Nanobody design against a Paraburkholderia BON domain-containing protein

Target, a BON domain-containing protein from Paraburkholderia (possibly a single domain of it): MTEASGGMTAPINPKDNFALRRRVYAAIAQHKEINAGNISVVVKRGVVTLDGTVADASQVGEATEITKGVPGVTSVTNRLTVKKPFGSQ

Starting nanobody (VHH): QVQLQESGGGLVQAGGSLRLSCAVSGSTLIIDMMGWYRQAPGKQREFVASIFIDGVPIYRDSVKGRFTISRDNAKNTVYLQMNSLKPEDTAVYYCNAILRSSDGDYLGGTYWGQGTQVTVSS

Structure prediction before any mutation:
């Protein structure tokens, strides 16, 4: 962790929310096992909400961890559900 | 209702070029991101390229330098210029759109086109 703290002013402006959302999508999209096209990303003051579907339960955690690693993310609200494969029980 | 319609696929020889288009209709929300995924038989659908509303693109490494994504916000249309095509680019290409409200507080959902076939012969 480098010293990124120092500003006590407005740490996030509206353009920063858009840039952060872009970084989150880019990070998820690099993981080929996860279909980022099924995931909506909402960013509000560093809080990221993930909504949509993933292929299995392990990808819920994986997408959350990827998102937490993105610079500027302070917390993640995970609203992802598992897309049920046909024929599953 | 939101609809995505791809066009521009076809058969082309290796080294050739194709340009894909995808028009988004029926949206009352902001189209925050548009992009292209592809799926070859027996494989998972994979990311190709995306472009955000401000024009910043993201590419899969294997297509950088060969493919160019662009969007026309007035027409709600995304394009994929594919140059130097290789047989491994053969797939059904799907348009994808991610929508949000203007204030960013609402989830606008994710949408997919029906796909357009791209076949690159050697």
């Amino acid at each position: 962790m480098t010293e990124a703290s120092g500003g006590m002013t407005a740490p996030i402006n509206p353009k920063d929310n858009f840039a952060l959302r872009r970084r989150v999508y880019a990070a998820i999209a690099q993981h080929k096992e996860i279909n980022a096209g099924n995931i909506s990303v909402v960013v509000k003051r560093g809080v990221v909400t993930l909504d949509g579907t993933v292929a299995d339960a392990s990808q819920v955690g994986e997408a959350t961890e990827i998102t937490k690693g993105v610079p500027g993310v302070t917390s993640v609200t995970n609203r992802l559900t598992v897309k049920k494969p046909f024929g599953s029980q | 209702q939101v609809q995505l319609q791809e066009s521009g696929g076809g058969l082309v020889q290796a080294g050739g070029s194709l340009r894909l288009s995808c028009a988004v209709s029926g949206s009352t929300l902001i189209i925050d991101m548009m992009g292209w995924y592809r799926q070859a038989p027996g494989k998972q659908r994979e990311f190709v390229a995306s472009i955000f509303i401000d024009g910043v693109p993201i590419y899969r490494d294997s297509v950088k330098g060969r493919f160019t994504i662009s969007r026309d916000n007035a027409k709600n249309t995304v394009y994929l210029q594919m140059n130097s095509l290789k047989p491994e680019d053969t797939a059904v290409y799907y348009c994808n759109a991610i929508l949000r409200s203007s204030d960013g507080d609402y989830l606008g959902g994710t949408y997919w086109g029906q796909g357009t076939q791209v076949t690159v012969s050697s």

Both chains are numbered sequentially, without an antibody numbering scheme. The site on the target spans a helical face (F18, R21, R22, Y25, A26, A29), a loop containing N35, G37 and N38, and a strand surface (S40, V42, K44, D51). Nothing here is measured: every structure and outcome is a computational prediction.

In the starting design, the binder's CDR1 and CDR2 meet the helix, where D32 and D54 form salt bridges with the target's R21 and R22, respectively. Binder residues Y37, N96, T110 and W112 gather around the loop, and CDR3 extends across the strands. Each round edits the incumbent, the best design so far, and is compared with it.

Round 1. D32S with I98P — predicted call: worse. In the incumbent, CDR1's D32 pairs with the target's R21, and CDR3's I98 rests against the target's Y25 and S40. The variant cannot be placed reliably, so its contacts are unknown. Serine removes the charge, while proline shortens a hydrophobic side chain and constrains the backbone; either could be responsible. Neither edit is kept.

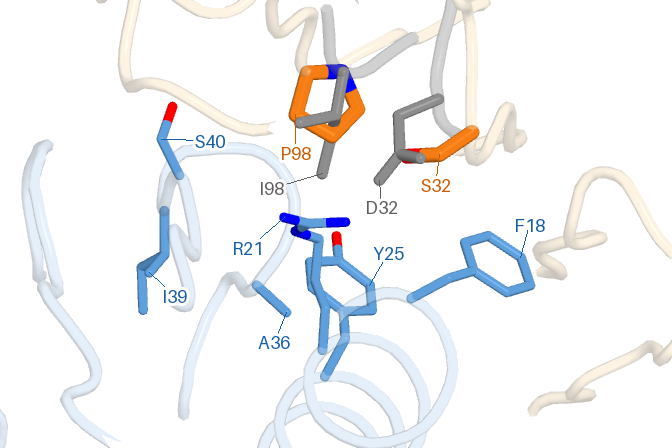
The I98P and D32S edits near target residues R21, Y25 and S40, with old side chains in gray, new ones in orange and the target's residues in blue. Each close-up shows one of several predicted models, with close polar atoms joined by dashes; the text counts only contacts that most of the models share.

Round 2. Introducing F52D and Y59H into CDR2 leaves the predicted affinity about unchanged. The binder's F52 lies against the target's F18, R22 and Y25. D52 keeps only R22, forming a salt bridge as the binder's D54 loses its own. The binder's Y37 also gains a hydrogen bond to the target's Y25, which may help offset the lost aromatic contact. Y59 only grazes the target's Q30, and H59 has no lasting partner. The incumbent stays.

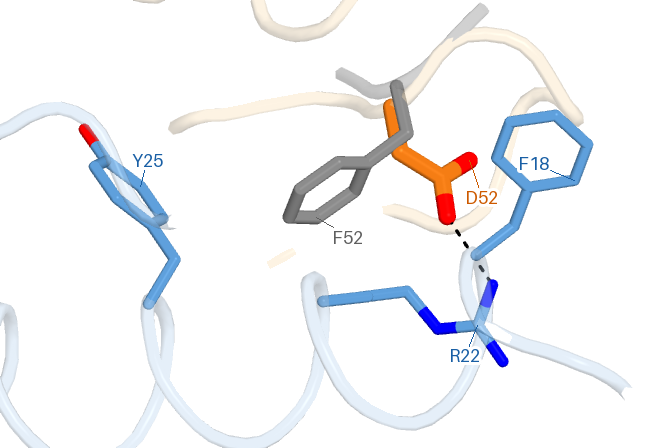
The F52D edit beside target residues F18, R22 and Y25.

Round 3. D32Y with T110S yields a binder that is expected to grip the target less firmly than the incumbent. Tyrosine cannot reproduce D32's salt bridge to the target's R21, and serine lacks the methyl group of T110, a CDR3 residue beside the target's G37 and N38. No dependable complex emerges, though removal of the charge at binder position 32 is a suspect shared with round 1. Both edits are dropped.

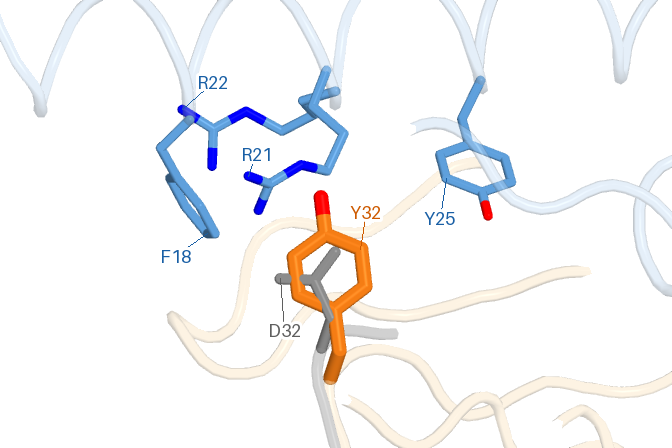
The D32Y edit with target residues F18, R21, R22 and Y25.

Round 4. V56G with G109N — predicted call: better. CDR2's V56 sits against the target's R22, which glycine hardly reaches. In CDR3, G109 brushes the target's S40 and N109 finds no stable partner. The gain may therefore be indirect: the binder's F52 and D54 now engage the target's R21, and its Y37 hydrogen-bonds to the target's Y25. The binder's R60 also leaves the target's like-charged K32, although I98 and W112 give up some contact. This variant becomes the incumbent.

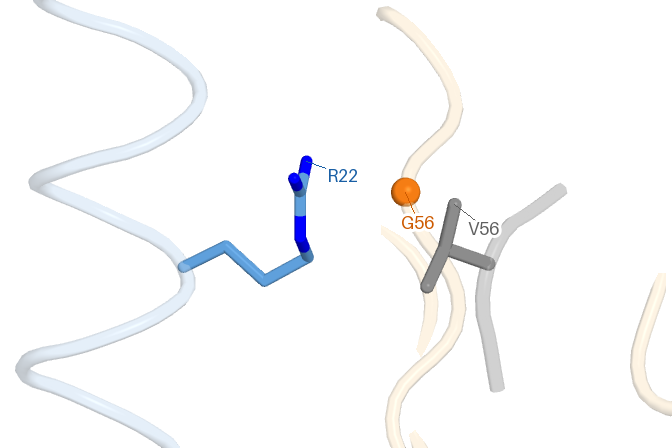
The V56G edit next to the target's R22.

Round 5. Introducing M33I and Y106R increases the predicted affinity. At CDR1 position 33, both methionine and isoleucine lean on the target's Y25, and the stiffer, branched isoleucine may seat that ring better. CDR3's Y106 skims the target's V42, whereas R106 makes no consistent contact. The binder's S50 gains a hydrogen bond to Y25 and its I98 settles against the target's Y25 and G37, while D54 loses its bridge to the target's R21. Both edits carry forward, with the credit undivided.

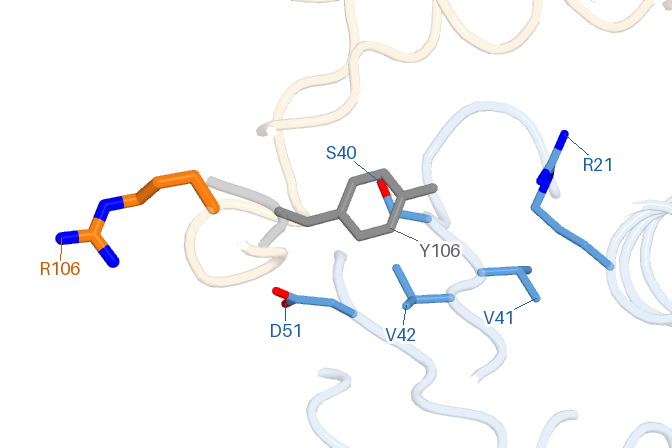
The Y106R edit with target residues R21, S40, V41, V42 and D51.

Round 6. L107F, N109G and T110A, all in CDR3, yield a binder modelled to grip more firmly than the incumbent. L107 by now touches only the target's D51, but F107 spreads over S40, D51 and G52, plausibly because a flat ring suits a surface with small side chains. A110 keeps the target's N38 and releases G37, and position 109 reverts to a glycine with no regular contact. The binder's D54 and D105 regain salt bridges to the target's R21 and K44, while its S50 loses the hydrogen bond to Y25. All three edits enter the incumbent.

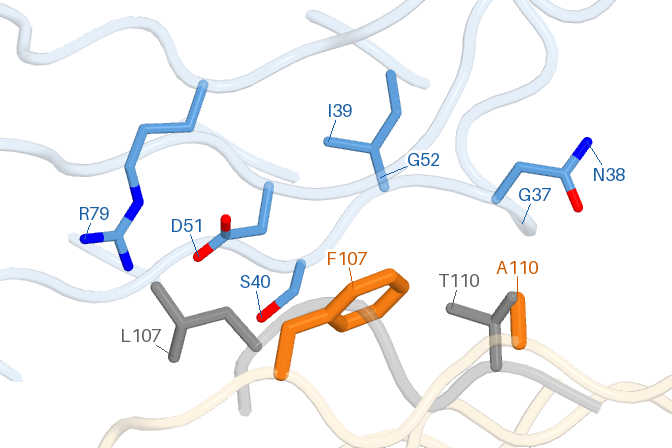
The L107F and T110A edits among target residues G37, N38, S40, D51 and G52.

Round 7. I58S with A110P — predicted call: far worse. CDR2's I58 covers the target's R22, Y25 and A26, while the small, polar serine only just reaches A26. P110 touches the target's N38 as alanine does, but the binder's I98 and F107 slip off the target's G37 and G52, and D54 loses its salt bridge. Uncovering the helix is a likely cost, and proline may also distort CDR3. The incumbent stands.

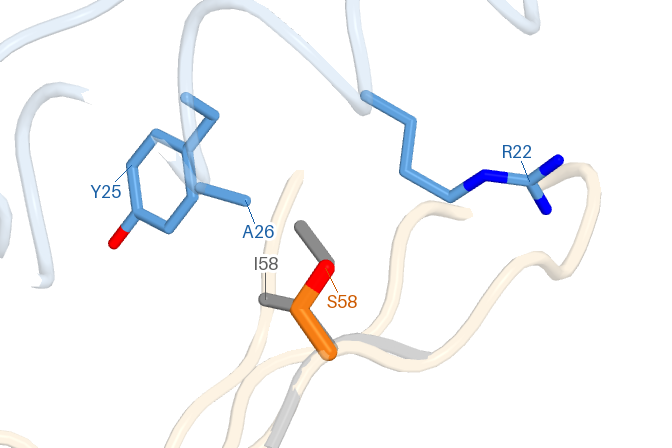
The I58S edit facing target residues R22, Y25 and A26.

Round 8. Introducing R100Y and F107Y into CDR3 lowers the predicted affinity. Y100 retains R100's contact with the target's V42 and adds a hydrogen bond to S40. Y107 covers the same target residues as F107, namely S40, D51 and G52. Nothing in these contacts accounts for the decline, and the edits are discarded.

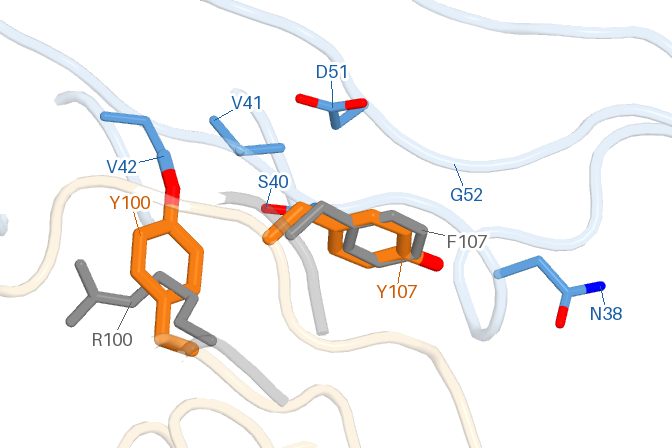
The F107Y and R100Y edits over target residues S40, V42, D51 and G52.

Round 9. S50T, G56S and F107P yield a binder expected to hold the target less firmly than the incumbent. In CDR2, T50 stays against the target's Y25 as serine does, and S56 gains a hydrogen bond to the target's R22. P107, however, keeps only D51 of the strand patch that F107 covers. The binder's F52 and D54 also lose the target's R21, and its I58 loses R22. These losses probably outweigh the new bond. The incumbent is retained.

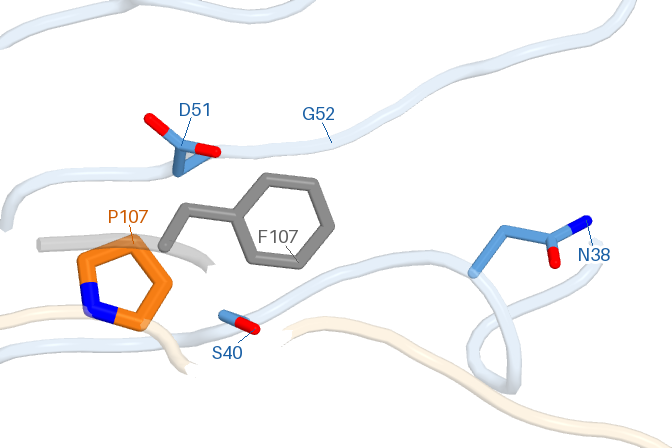
The F107P edit with target residues N38, S40, D51 and G52.

Round 10. P57L with F107I — predicted call: no real difference. CDR2 position 57 only grazes the target's R22 with either side chain. I107 preserves F107's coverage of the target's S40, D51 and G52 and adds a backbone hydrogen bond to D51, suggesting that an aromatic ring is not essential here. The binder's R106 now pairs with D51 but also approaches the target's positive R79, and its S50 leaves the target's Y25. Neither edit is adopted.

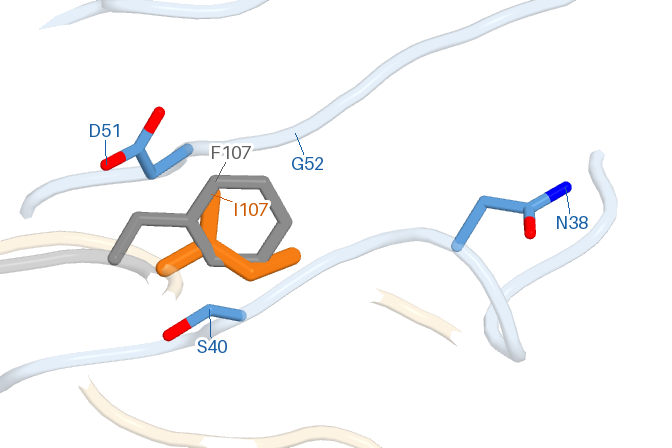
The F107I edit against target residues S40, D51 and G52.

Round 11. Introducing F52W, D54I and N96H sharply decreases the predicted affinity. W52 keeps F52's contacts with the target's R21, R22 and Y25 and adds F18. I54 forfeits D54's salt bridge to R21 and scarcely meets F18. In CDR3, H96 retains N96's hydrogen bond to the backbone of the target's G37, but the binder's I98 loses G37 and its S50 loses Y25. The larger rings may crowd the interface, though the contacts single out no cause. The incumbent stays.

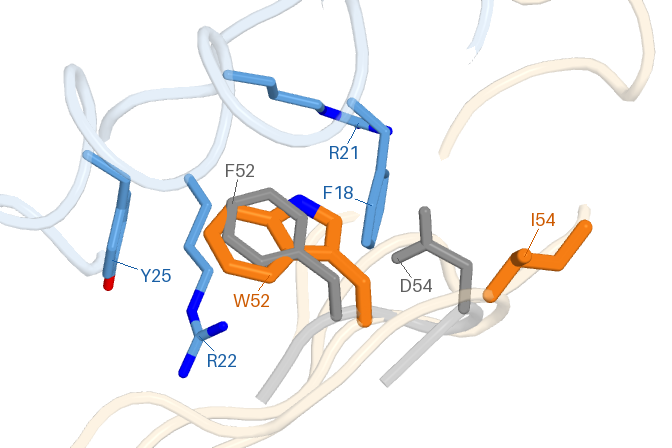
The F52W and D54I edits beside target residues F18, R21, R22 and Y25.

Round 12. D54E, N96D and I98T yield a binder predicted to grip far less firmly than the incumbent. Its position on the target is too uncertain to give contacts. Glutamate lengthens the acid that pairs with the target's R21. Aspartate removes N96's ability to donate a side-chain hydrogen bond at the target's G37, and threonine puts a hydroxyl where I98 lies against the target's Y25, G37, I39 and S40. Any of these could hurt, and none is kept.

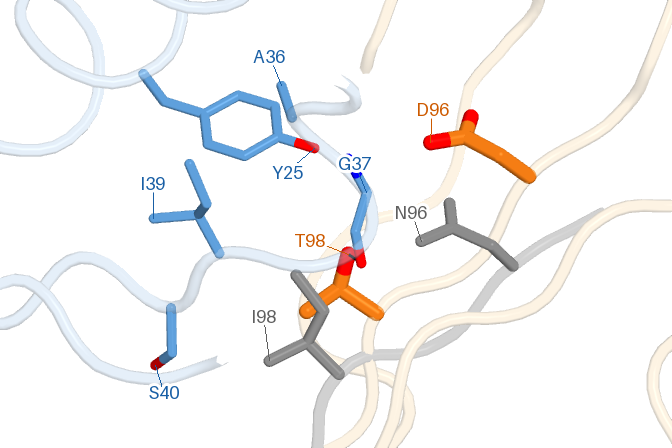
The I98T and N96D edits near target residues Y25, G37, I39 and S40.

Round 13. D32N, N96P and F107Q — predicted call: far worse. Again there is no trustworthy arrangement of the two chains. N32 has roughly aspartate's shape but no charge for the target's R21, P96 lacks the amide that bonds to the target's G37, and Q107 replaces the ring over the strands with a polar chain. Their separate effects are unknown, and the incumbent remains.

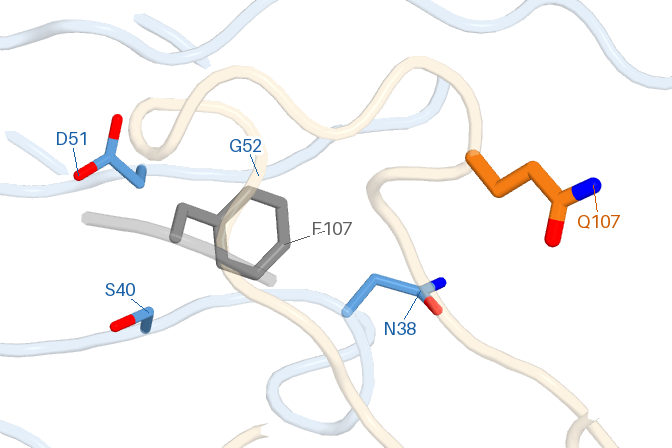
The F107Q edit, with the variant laid onto the earlier design's pose, near target residues S40, D51 and G52.

Round 14. Introducing G56Y and D105W leaves the modelled affinity roughly where it is. Y56 makes fuller contact with the target's R22 than glycine does. In CDR3, W105 trades D105's salt bridge with the target's K44 for a ring lying along V42 and K44. The added surface may compensate for that bridge and for contacts that the binder's S50, D54 and I58 lose on the helix. The edits are not carried forward.

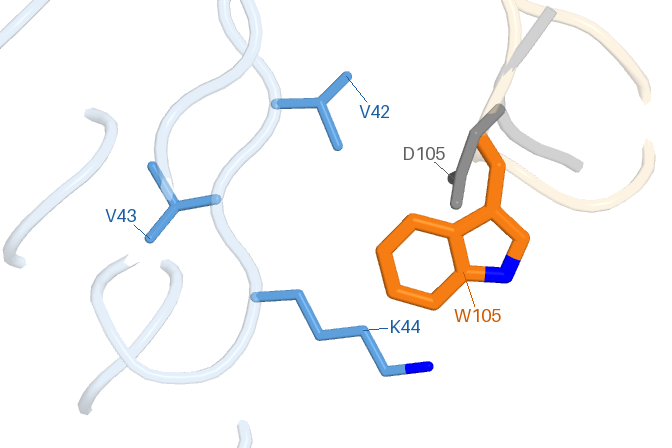
The D105W edit alongside target residues V42, V43 and K44.

Round 15. D54N with G56F yields a binder expected to grip about as firmly as the incumbent. N54 stays against the target's F18 but loses the salt bridge to R21. F56 reaches the target's F18 and R22, and the binder's F52 also picks up F18, while its S50 leaves Y25. The charge at position 54 thus looks dispensable, at least alongside extra aromatic contact. The incumbent is unchanged.

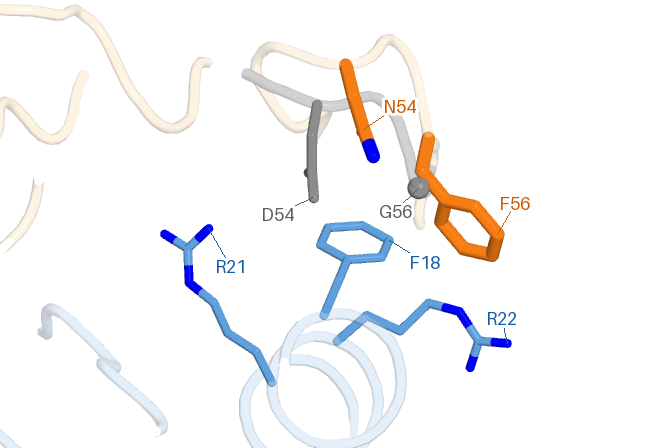
The D54N and G56F edits with target residues F18, R21 and R22.

Round 16. I33T with R100Y — predicted call: far worse. T33 still touches the target's Y25, but offers it less hydrophobic surface than isoleucine. Y100 keeps the target's V42, reaches R21 and hydrogen-bonds to the V41 backbone. Meanwhile the binder's D54 loses R21, and its R60 returns near the target's positive K32. R100Y is shared with round 8, which casts suspicion on it despite its added bonds. Both edits are dropped.

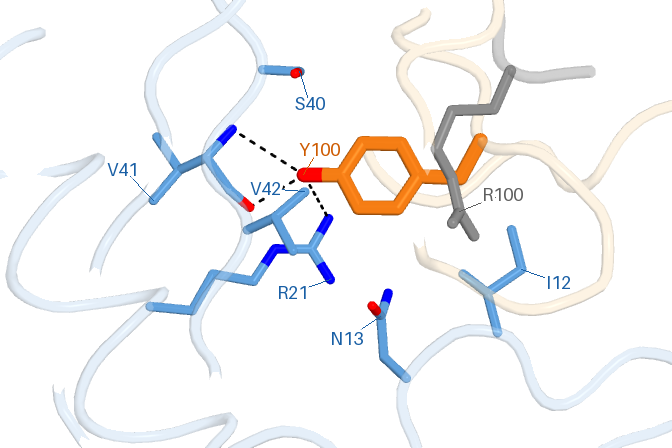
The R100Y edit among target residues R21, S40, V41 and V42.

Round 17. Introducing D32G, S50D and G56L greatly reduces the predicted affinity. G32 has no persistent contact in place of the salt bridge to the target's R21, and the binder's F52 and D54 lose R21 too. D50 sits against the target's Y25 as serine does, but probably pays to bury a charge. L56 gains contact with the target's R22 as the binder's I58 loses it. The incumbent holds.

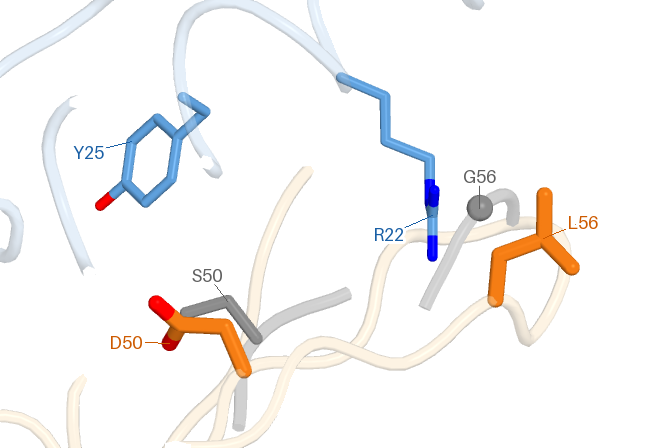
The S50D and G56L edits next to target residues R22 and Y25.

Round 18. S50K with R100K yields a binder modelled to grip much less firmly than the incumbent. K50 brings a long, charged chain against the target's Y25, and the binder's I58 loses that ring, which suggests crowding. K100 preserves arginine's charge but only skims the target's S40, V41 and V42, where R100 rests on V42. The binder's D54 also loses its salt bridge. Neither edit is kept.

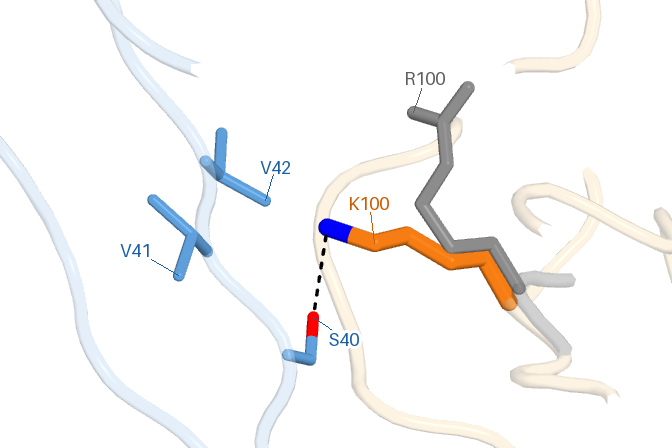
The R100K edit over target residues S40, V41 and V42.

Round 19. I33W with N96H — predicted call: far worse. W33 extends beyond isoleucine's contact with the target's Y25 to reach V41. H96 still touches the target's G37 but loses the hydrogen bond to its backbone. The binder's Y37, F47 and S50 make new contacts, while its I98 loses G37 and D54 loses R21. As in round 11, added bulk may be unsettling a close fit. The incumbent stays.

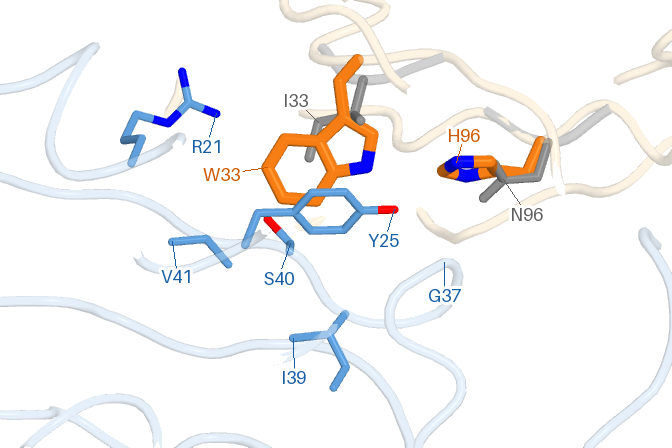
The I33W and N96H edits with target residues Y25, G37 and V41.

The best design overall comes from round 6 and differs from the start by M33I, V56G, Y106R, L107F and T110A. It is predicted to bind far better than the starting nanobody, and its interface is modelled with confidence.

Final sequence: QVQLQESGGGLVQAGGSLRLSCAVSGSTLIIDIMGWYRQAPGKQREFVASIFIDGGPIYRDSVKGRFTISRDNAKNTVYLQMNSLKPEDTAVYYCNAILRSSDGDRFGGAYWGQGTQVTVSS

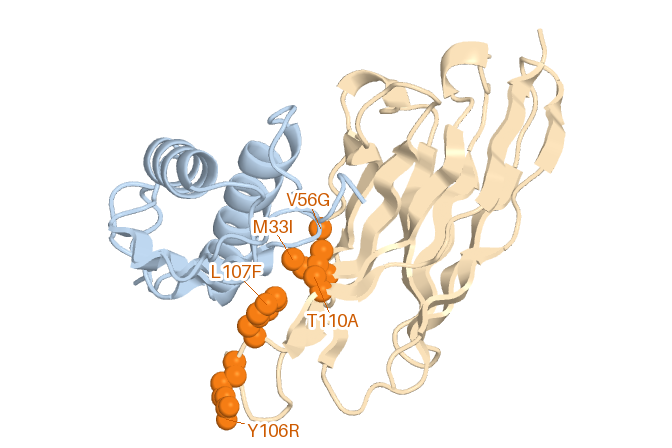
The whole final complex, with the target in pale blue, the binder in pale orange and side chains that differ from the start as orange spheres.

Because edits always come in groups, what this target wants is inferred from patterns. On the helix, the predictions favor aspartate at binder position 32 to meet the target's R21, as every variant without it fares worse. Around the target's Y25 they favor medium-sized hydrophobic side chains at binder positions 33, 58 and 98, with a small, uncharged serine at 50.

At the target's G37 and N38 loop, they favor keeping the binder's Y37, N96 and W112 as hydrogen-bond partners, with alanine at 110. Over the strands, they favor phenylalanine or isoleucine at binder position 107 to cover the target's S40, D51 and G52, and arginine at 100 against V42. Binder positions 52, 54, 56 and 105 allow some trading between salt bridges and aromatic contact.

The predictions argue against replacing N96, placing a charge at 50, putting polar residues or proline at 98 or 107, and substituting threonine or tryptophan at 33 or serine at 58. An extra hydrogen bond or a larger side chain is not enough to improve predicted binding, and the favored designs keep helix, loop and strands engaged together.